The binder covers a mostly helical surface of a bacterial stress-response A/B barrel domain-containing protein. Alanines, leucines and a proline form low, nonpolar patches there, bordered by charged arginines and glutamates.

Target sequence: MIHHIVLFRLKPGITWDSPEVRAAEELQERMGEEIPDLRAWTCGRNITDRAAAHDYAVLGLLDDEAALARYLAHPFHRRTAEAWTALSDRVLADIPARPAPPTTRFPHHPEGDSRVRTR

Starting minibinder, 69 residues: SRFNYSSLSEEDRAIIQSNFNVDAMVKYPDAYGFTPEQAEKYAGKKKEEVDFDEAFAIAMGYDPKKKKQ

Predicted structure:
Amino acid sequence: MIHHIVLFRLKPGITWDSPEVRAAEELQERMGEEIPDLRAWTCGRNITDRAAAHDYAVLGLLDDEAALARYLAHPFHRRTAEAWTALSDRVLADIPARPAPPTTRFPHHPEGDSRVRTR
Amino acid sequence: SRFNYSSLSEEDRAIIQSNFNVDAMVKYPDAYGFTPEQAEKYAGKKKEEVDFDEAFAIAMGYDPKKKKQ
């Protein structure tokens, strides 16, 4: 499985008060509903003032590179990416999603994480 | 590498081709995983003229990216 991770930094002079930015944000919020290949989708604004922080982040969970390719080519993703390219700069990583180790660091079962609660 | 454009199913390749817009990619290369320099080489091409093995490799990051600063 793949963790698809993207961090966005709004371009100079662009703020969260802009209707164009709010409209683009709404597209990110809909991504998980619009694209079937996304097993999980998390997005949100940065909440800290650290010098290295970006302004917005998305995290998607995909089965494999074919699922990633379908996601990237999906019309809703393309519409969303075009909107955000106009407003921001981005950095990204696509990393292997690891299964929980059999002898995990500590027994911890995150009760609020719906992505790990499938029966 | 075992994964590339030709390793996709026929159906998945058709989806990628049908969704590829050369003019949109040239206008927003970053949204397609292209640098402006990579995108410029595609400017004015019709979709039928696109080498999708190359375009897919660029979009997925398999092609050597620009390493110059």

All structures and binding effects here are computed, reflecting how a model judges the interface, and none is measured.

At the start, binder residues F3, L8, D12, F56, M60 and Y62 cover the target from E65 to R70. Binder N19 meets the middle of the site, while the loop carrying Y28, D30, A31 and Y32 reaches from target R78 to R90. Each variant is made from, and compared with, the working design, the best so far. All substitutions are in the binder.

## Variant 1: A31V/Y62H

A31V/Y62H is predicted to diminish binding. Binder A31 rests against target A81 and E82, with a backbone hydrogen bond to T85, while binder Y62 hydrogen-bonds to target E65. Valine may crowd the first site, and histidine may fall short of the second, but the variant has no reliable pose to show either.

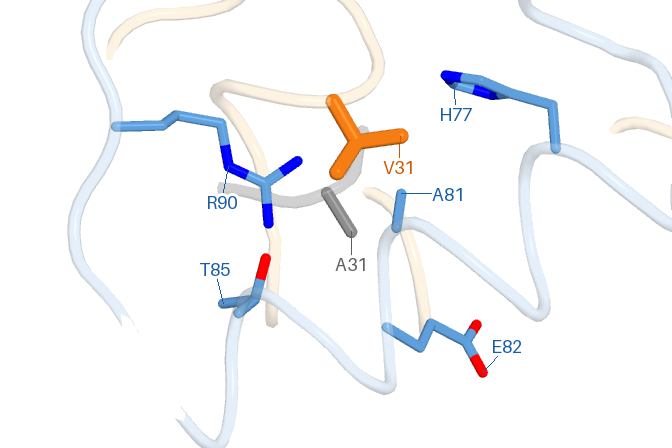
A31V near target A81, E82 and T85, with the old side chain gray, the new one orange and target residues blue. Here and below, any dashes link polar atoms that lie close in one sampled model; the text counts only contacts that most of the models share.

## Variant 2: Y28E/F56Y

With Y28E/F56Y, predicted affinity decreases sharply. Binder Y28 lies against target E82 and T85, and F56, in binder helix 4, covers target A69. The new contacts are uncertain, but glutamate could repel E82, and tyrosine could bury a hydroxyl without a partner.

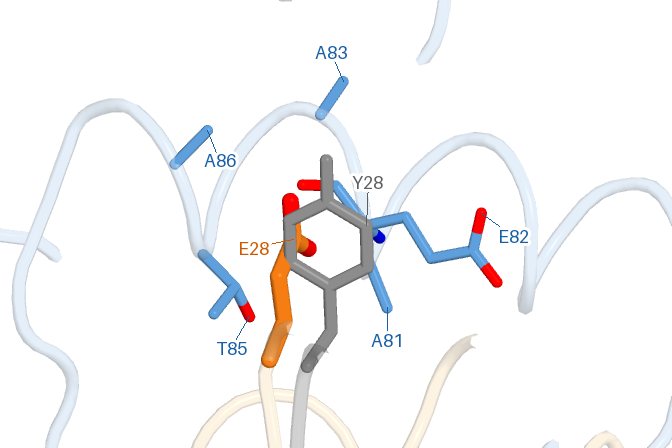
Y28E, laid onto the earlier pose, near target E82 and T85.

## Variant 3: F3K/Y32Q

F3K/Y32Q is predicted to bind worse. It removes two aromatic rings from binder loops: F3 against target E65 and A66, and Y32 against target R78. The model cannot place this variant confidently. Flexible polar chains may be poor replacements for flat packing surfaces.

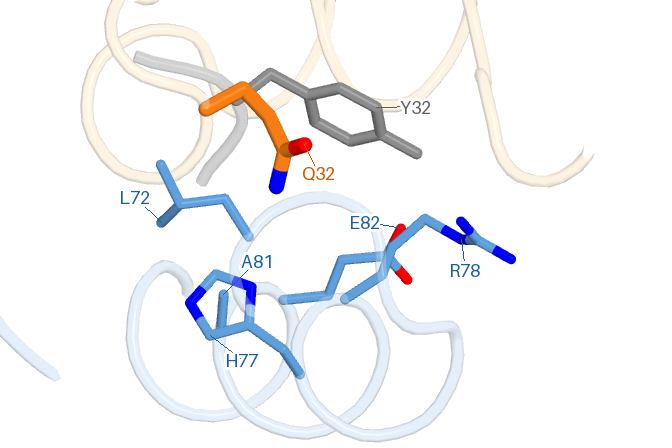
Y32Q beside target H77, R78 and A81.

## Variant 4: A31Y/F56I

A31Y/F56I is predicted to diminish binding greatly, and no dependable pose emerges. Tyrosine may be too large for alanine's place beside target A81 and E82, while isoleucine may cover target A69 less well than a ring does. The two effects cannot be separated.

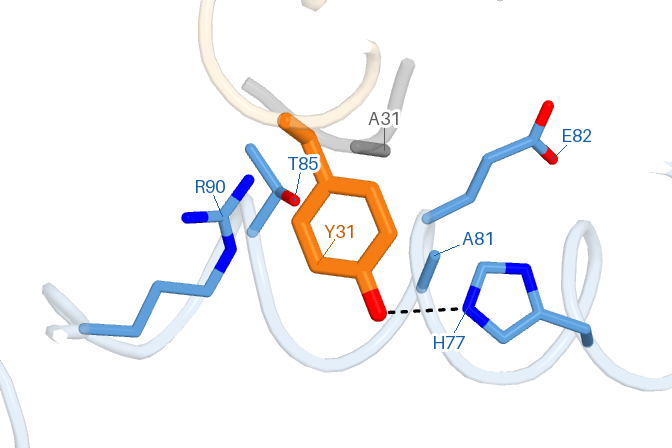
A31Y near target A81, E82 and T85.

## Variant 5: F20W/Y28P

Predicted affinity decreases steeply with F20W/Y28P. Binder F20 only grazes target R78, whereas Y28 lies against target E82 and T85. Proline removes that aromatic surface and restricts the backbone, and tryptophan needs extra room. Either could distort its loop, although the resulting geometry is unresolved.

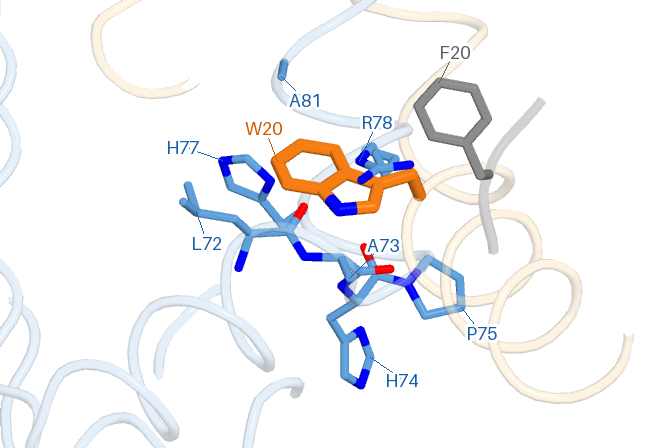
F20W, superimposed on the earlier pose, near target P75, H77 and R78.

## Variant 6: A31K/F56M

A31K/F56M is predicted to bind far worse. Lysine could in principle pair with target E82, but no trustworthy pose supports this, and methionine gives up the ring on target A69. Together with the valine and tyrosine variants, this suggests limited room at binder position 31, though each carries a second substitution.

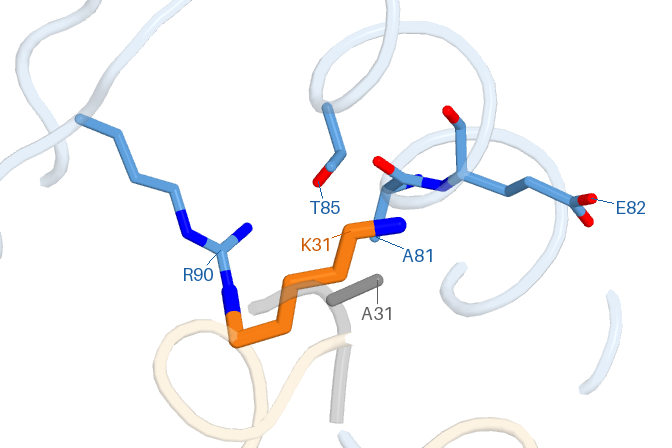
A31K beside target A81, E82 and T85.

## Variant 7: D30Y/Y32R

D30Y/Y32R brings a large decrease in predicted affinity. Binder D30 forms a salt bridge with target R90, which tyrosine cannot preserve, and arginine at position 32 puts a positive charge where a ring meets target R78. Lost attraction and added repulsion are both plausible, with the binder's placement left uncertain.

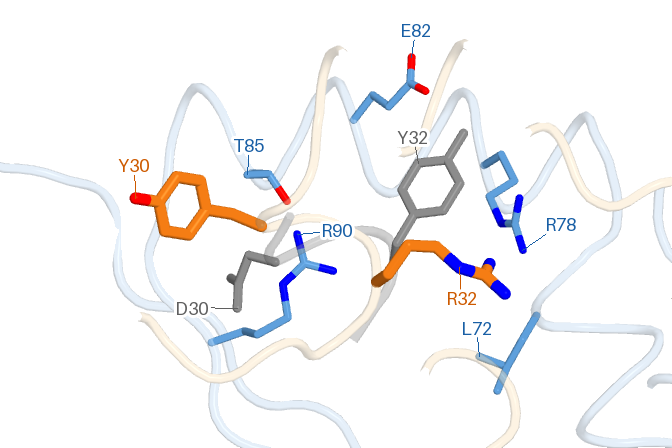
D30Y and Y32R, laid onto the earlier pose, with target R78, T85 and R90.

## Variant 8: F3R/Y32H

The F3R/Y32H variant is predicted to bind worse. Arginine might complement target E65, but it sacrifices the phenyl ring against E65 and A66, and histidine offers target R78 a smaller ring than tyrosine. No clear pose results, so poorer packing remains an inference. The starting sequence is still the working design.

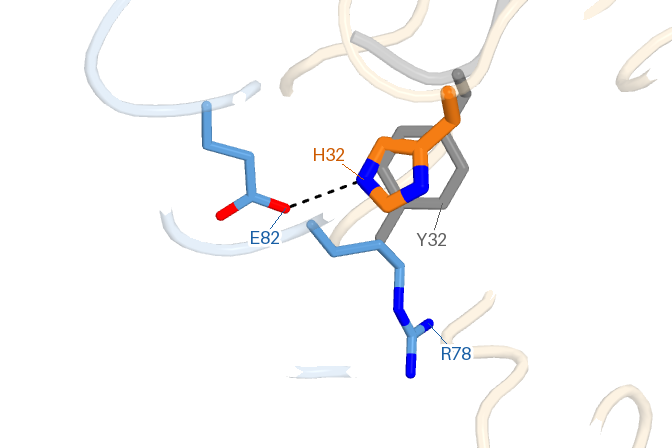
Y32H with target R78 and E82.

## Variant 9: Y28H/A31G

Y28H/A31G is predicted to boost binding and becomes the working design. Binder H28 keeps tyrosine's contact with target E82 and adds a hydrogen bond to it, while leaving T85. Binder G31 only brushes target R78, A81 and E82, and loses the backbone hydrogen bond to T85.

Elsewhere, binder I15 now meets target R70 and binder M60 reaches target L72, while the hydrogen bonds from binder N19 to the target A73 backbone and from binder Y62 to target E65 disappear. Smaller loop residues may let the whole binder settle differently, but neither substitution can be credited alone.

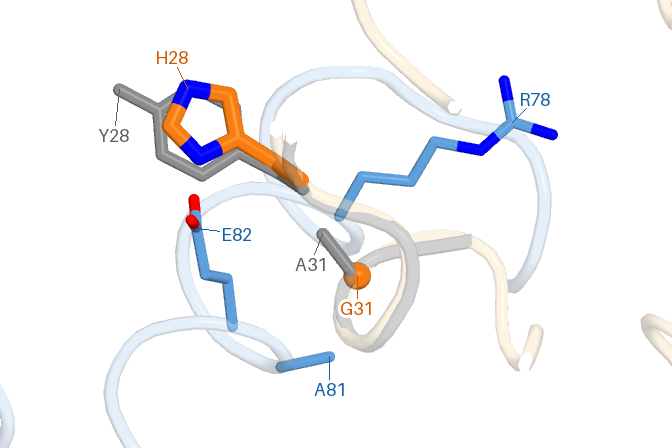
Y28H and A31G near target R78, A81 and E82, with the old binder laid onto the new pose.

## Variant 10: I15Q/G31I

With I15Q/G31I, predicted affinity decreases greatly, and the pose becomes unreliable. Glutamine replaces the nonpolar side chain that binder helix 1 sets against target R70. Isoleucine adds branched bulk where glycine just touches the target, again consistent with crowding at position 31.

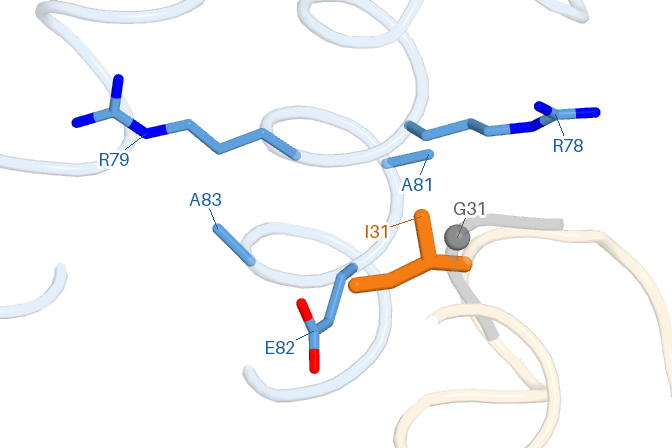
G31I, superimposed on the earlier pose, near target R78, A81 and E82.

## Variant 11: A43K/A59L

Predicted affinity increases with A43K/A59L, and both substitutions are carried forward. Neither alanine makes a steady target contact, nor does the new loop residue K43. L59, however, extends from binder helix 4 onto target L72 and A73, and binder Y32 gains a hydrogen bond to target R78. Leucine's fuller coverage of a nonpolar patch is the likelier explanation, although it is not tested alone.

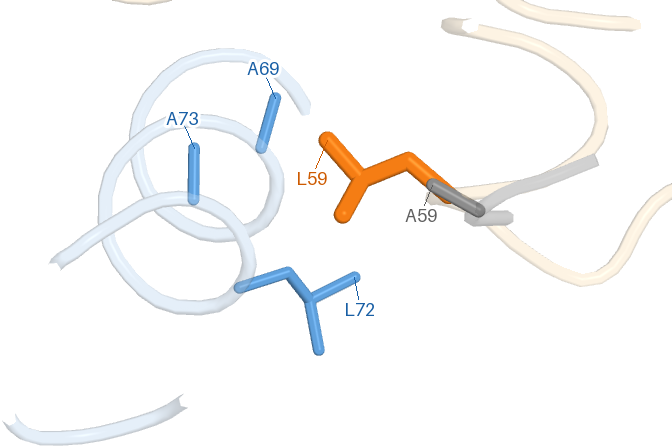
A59L beside target A69, L72 and A73.

## Variant 12: H28I/L59A

H28I/L59A is predicted to bind much worse. Isoleucine cannot make histidine's side-chain hydrogen bond to target E82, and alanine removes the leucine that reaches target L72 and A73. Either loss could matter, and the model offers no firm arrangement for the variant.

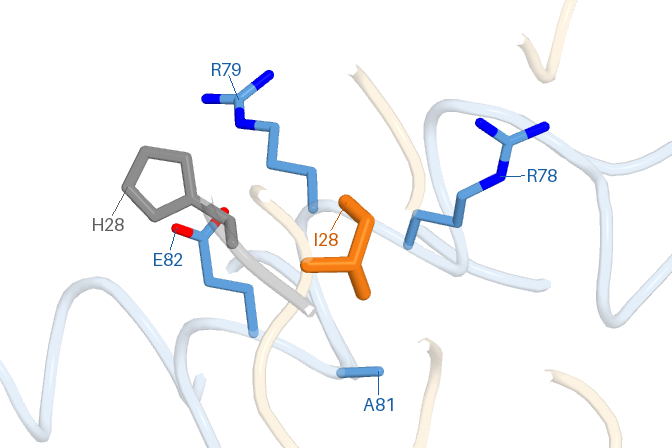
H28I, laid onto the earlier pose, near target R78 and E82.

## Variant 13: D12W/N19V

D12W/N19V is predicted to diminish binding severely. In binder helix 1, D12 forms a salt bridge with target R70, while N19 nestles against target A73 and P75 and makes a backbone hydrogen bond to R78. The new contacts are unknown, but tryptophan removes the charge, and valine, branched close to the backbone, may suit the helix poorly.

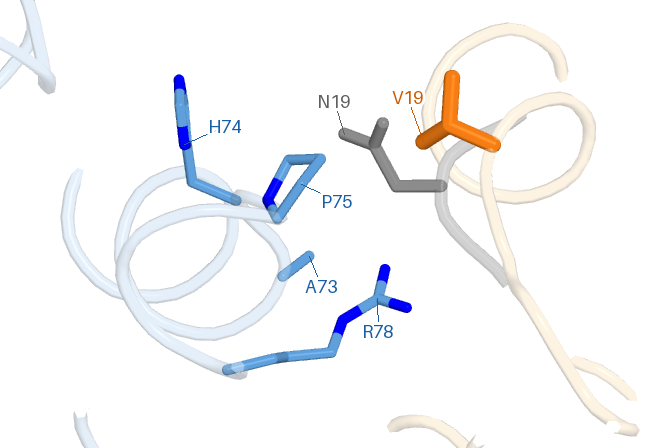
N19V, overlaid on the earlier pose, with target A73, P75 and R78.

## Variant 14: F3V/N19I

For F3V/N19I, the decrease in predicted affinity is large. Valine offers target E65 and A66 less surface than phenylalanine, and isoleucine puts another branched, nonpolar side chain in asparagine's place beside target A73 and P75. Poor fit at either site is possible, but the pose is too uncertain to tell.

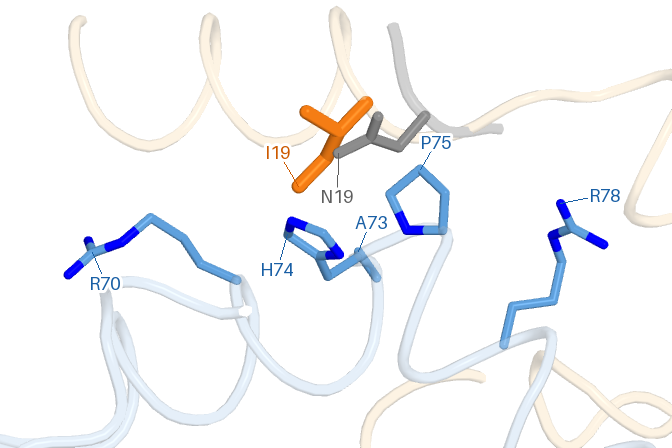
N19I near target A73, H74, P75 and R78.

## Variant 15: A24D/K47E

A24D/K47E is predicted to boost binding strongly, and the working design takes on both substitutions. A24, in binder helix 2, has no steady target contact, whereas D24 forms a salt bridge with target R78, an arginine already engaged by binder N19 and Y32. Loop position 47 makes no lasting contact as either lysine or glutamate. The new charge pair probably explains the gain, though an indirect contribution from E47 cannot be excluded.

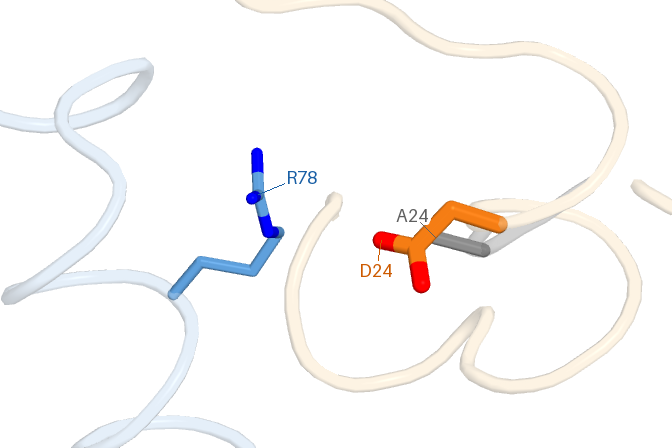
A24D with target R78.

## Variant 16: F3N/M60I

Predicted affinity decreases markedly with F3N/M60I. In binder helix 4, the long, flexible M60 spreads across target L68, A69 and L72, a span that the shorter isoleucine may not match. Asparagine also removes the ring against target E65 and A66. The model finds no convincing placement for this variant.

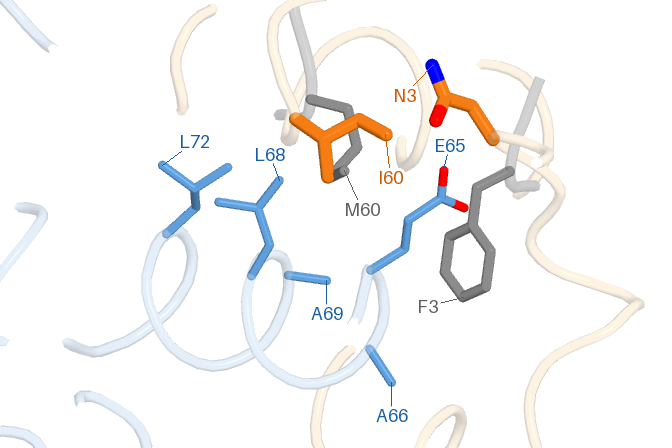
F3N and M60I with target E65, A66, L68, A69 and L72.

## Variant 17: D12E/N19D

D12E/N19D is predicted to bind far worse. Both changes are conservative: glutamate lengthens the acid paired with target R70, and aspartate keeps asparagine's shape beside target A73 and P75 while adding a charge. Salt-bridge geometry or charge burial may be at fault, but without a settled pose the contacts do not explain so large a loss.

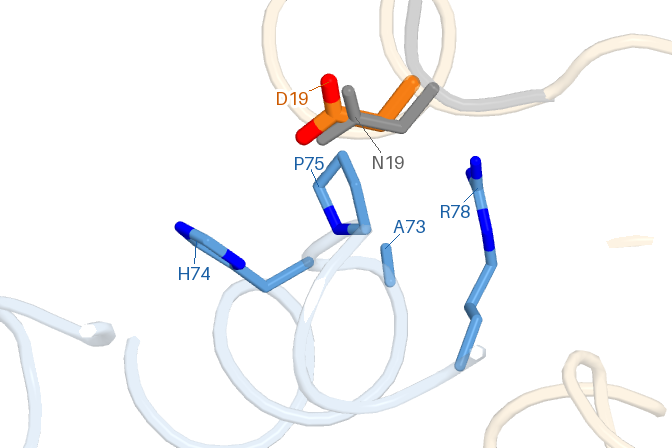
N19D beside target A73, P75 and R78.

## Variant 18: F3Q/Y32S

F3Q/Y32S is predicted to diminish binding substantially, leaving the pose in doubt. Serine is probably too short to reproduce tyrosine's packing and hydrogen bond with target R78, and glutamine lacks the aromatic face that covers target E65 and A66.

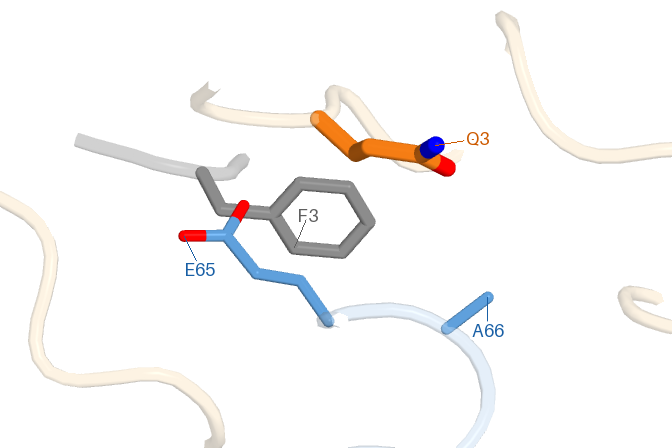
F3Q with target E65 and A66.

## The final design

The best design is variant 15, which carries A24D/Y28H/A31G/A43K/K47E/A59L. Its interface is modelled with confidence, and it is predicted to bind far better than the start.

Final sequence: SRFNYSSLSEEDRAIIQSNFNVDDMVKHPDGYGFTPEQAEKYKGKKEEEVDFDEAFAILMGYDPKKKKQ

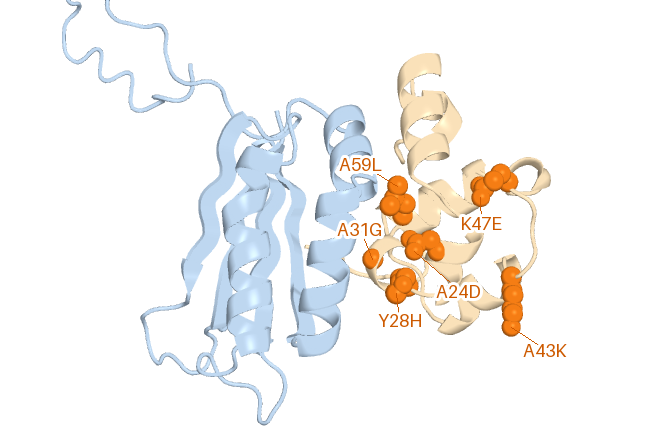
The final complex, with the target pale blue, the binder pale orange and side chains that differ from the start as orange spheres.

The predictions favor nonpolar cover for the target's alanines and leucines: binder F3 and L8 on target A66, binder I16 and F56 on target A69, and the long aliphatic chains of binder L59 and M60 across target L68, A69, L72 and A73. They also favor a partner for the main charged residues. Target R70 takes binder D12 and I15, target R78 takes the acidic D24, the aromatic Y32 and a backbone hydrogen bond with N19, and target E82 takes a hydrogen bond from binder H28.

Because the substitutions come in pairs, preferences at single positions remain inferences. The predictions argue against bulk at binder position 31, replacing the rings at 3, 32 or 56, shortening the side chains at 59 or 60, and even conservative changes to D12 and N19. They favor keeping those contacts and extending unused positions toward matching chemistry, with leucine facing the nonpolar patch and aspartate facing arginine.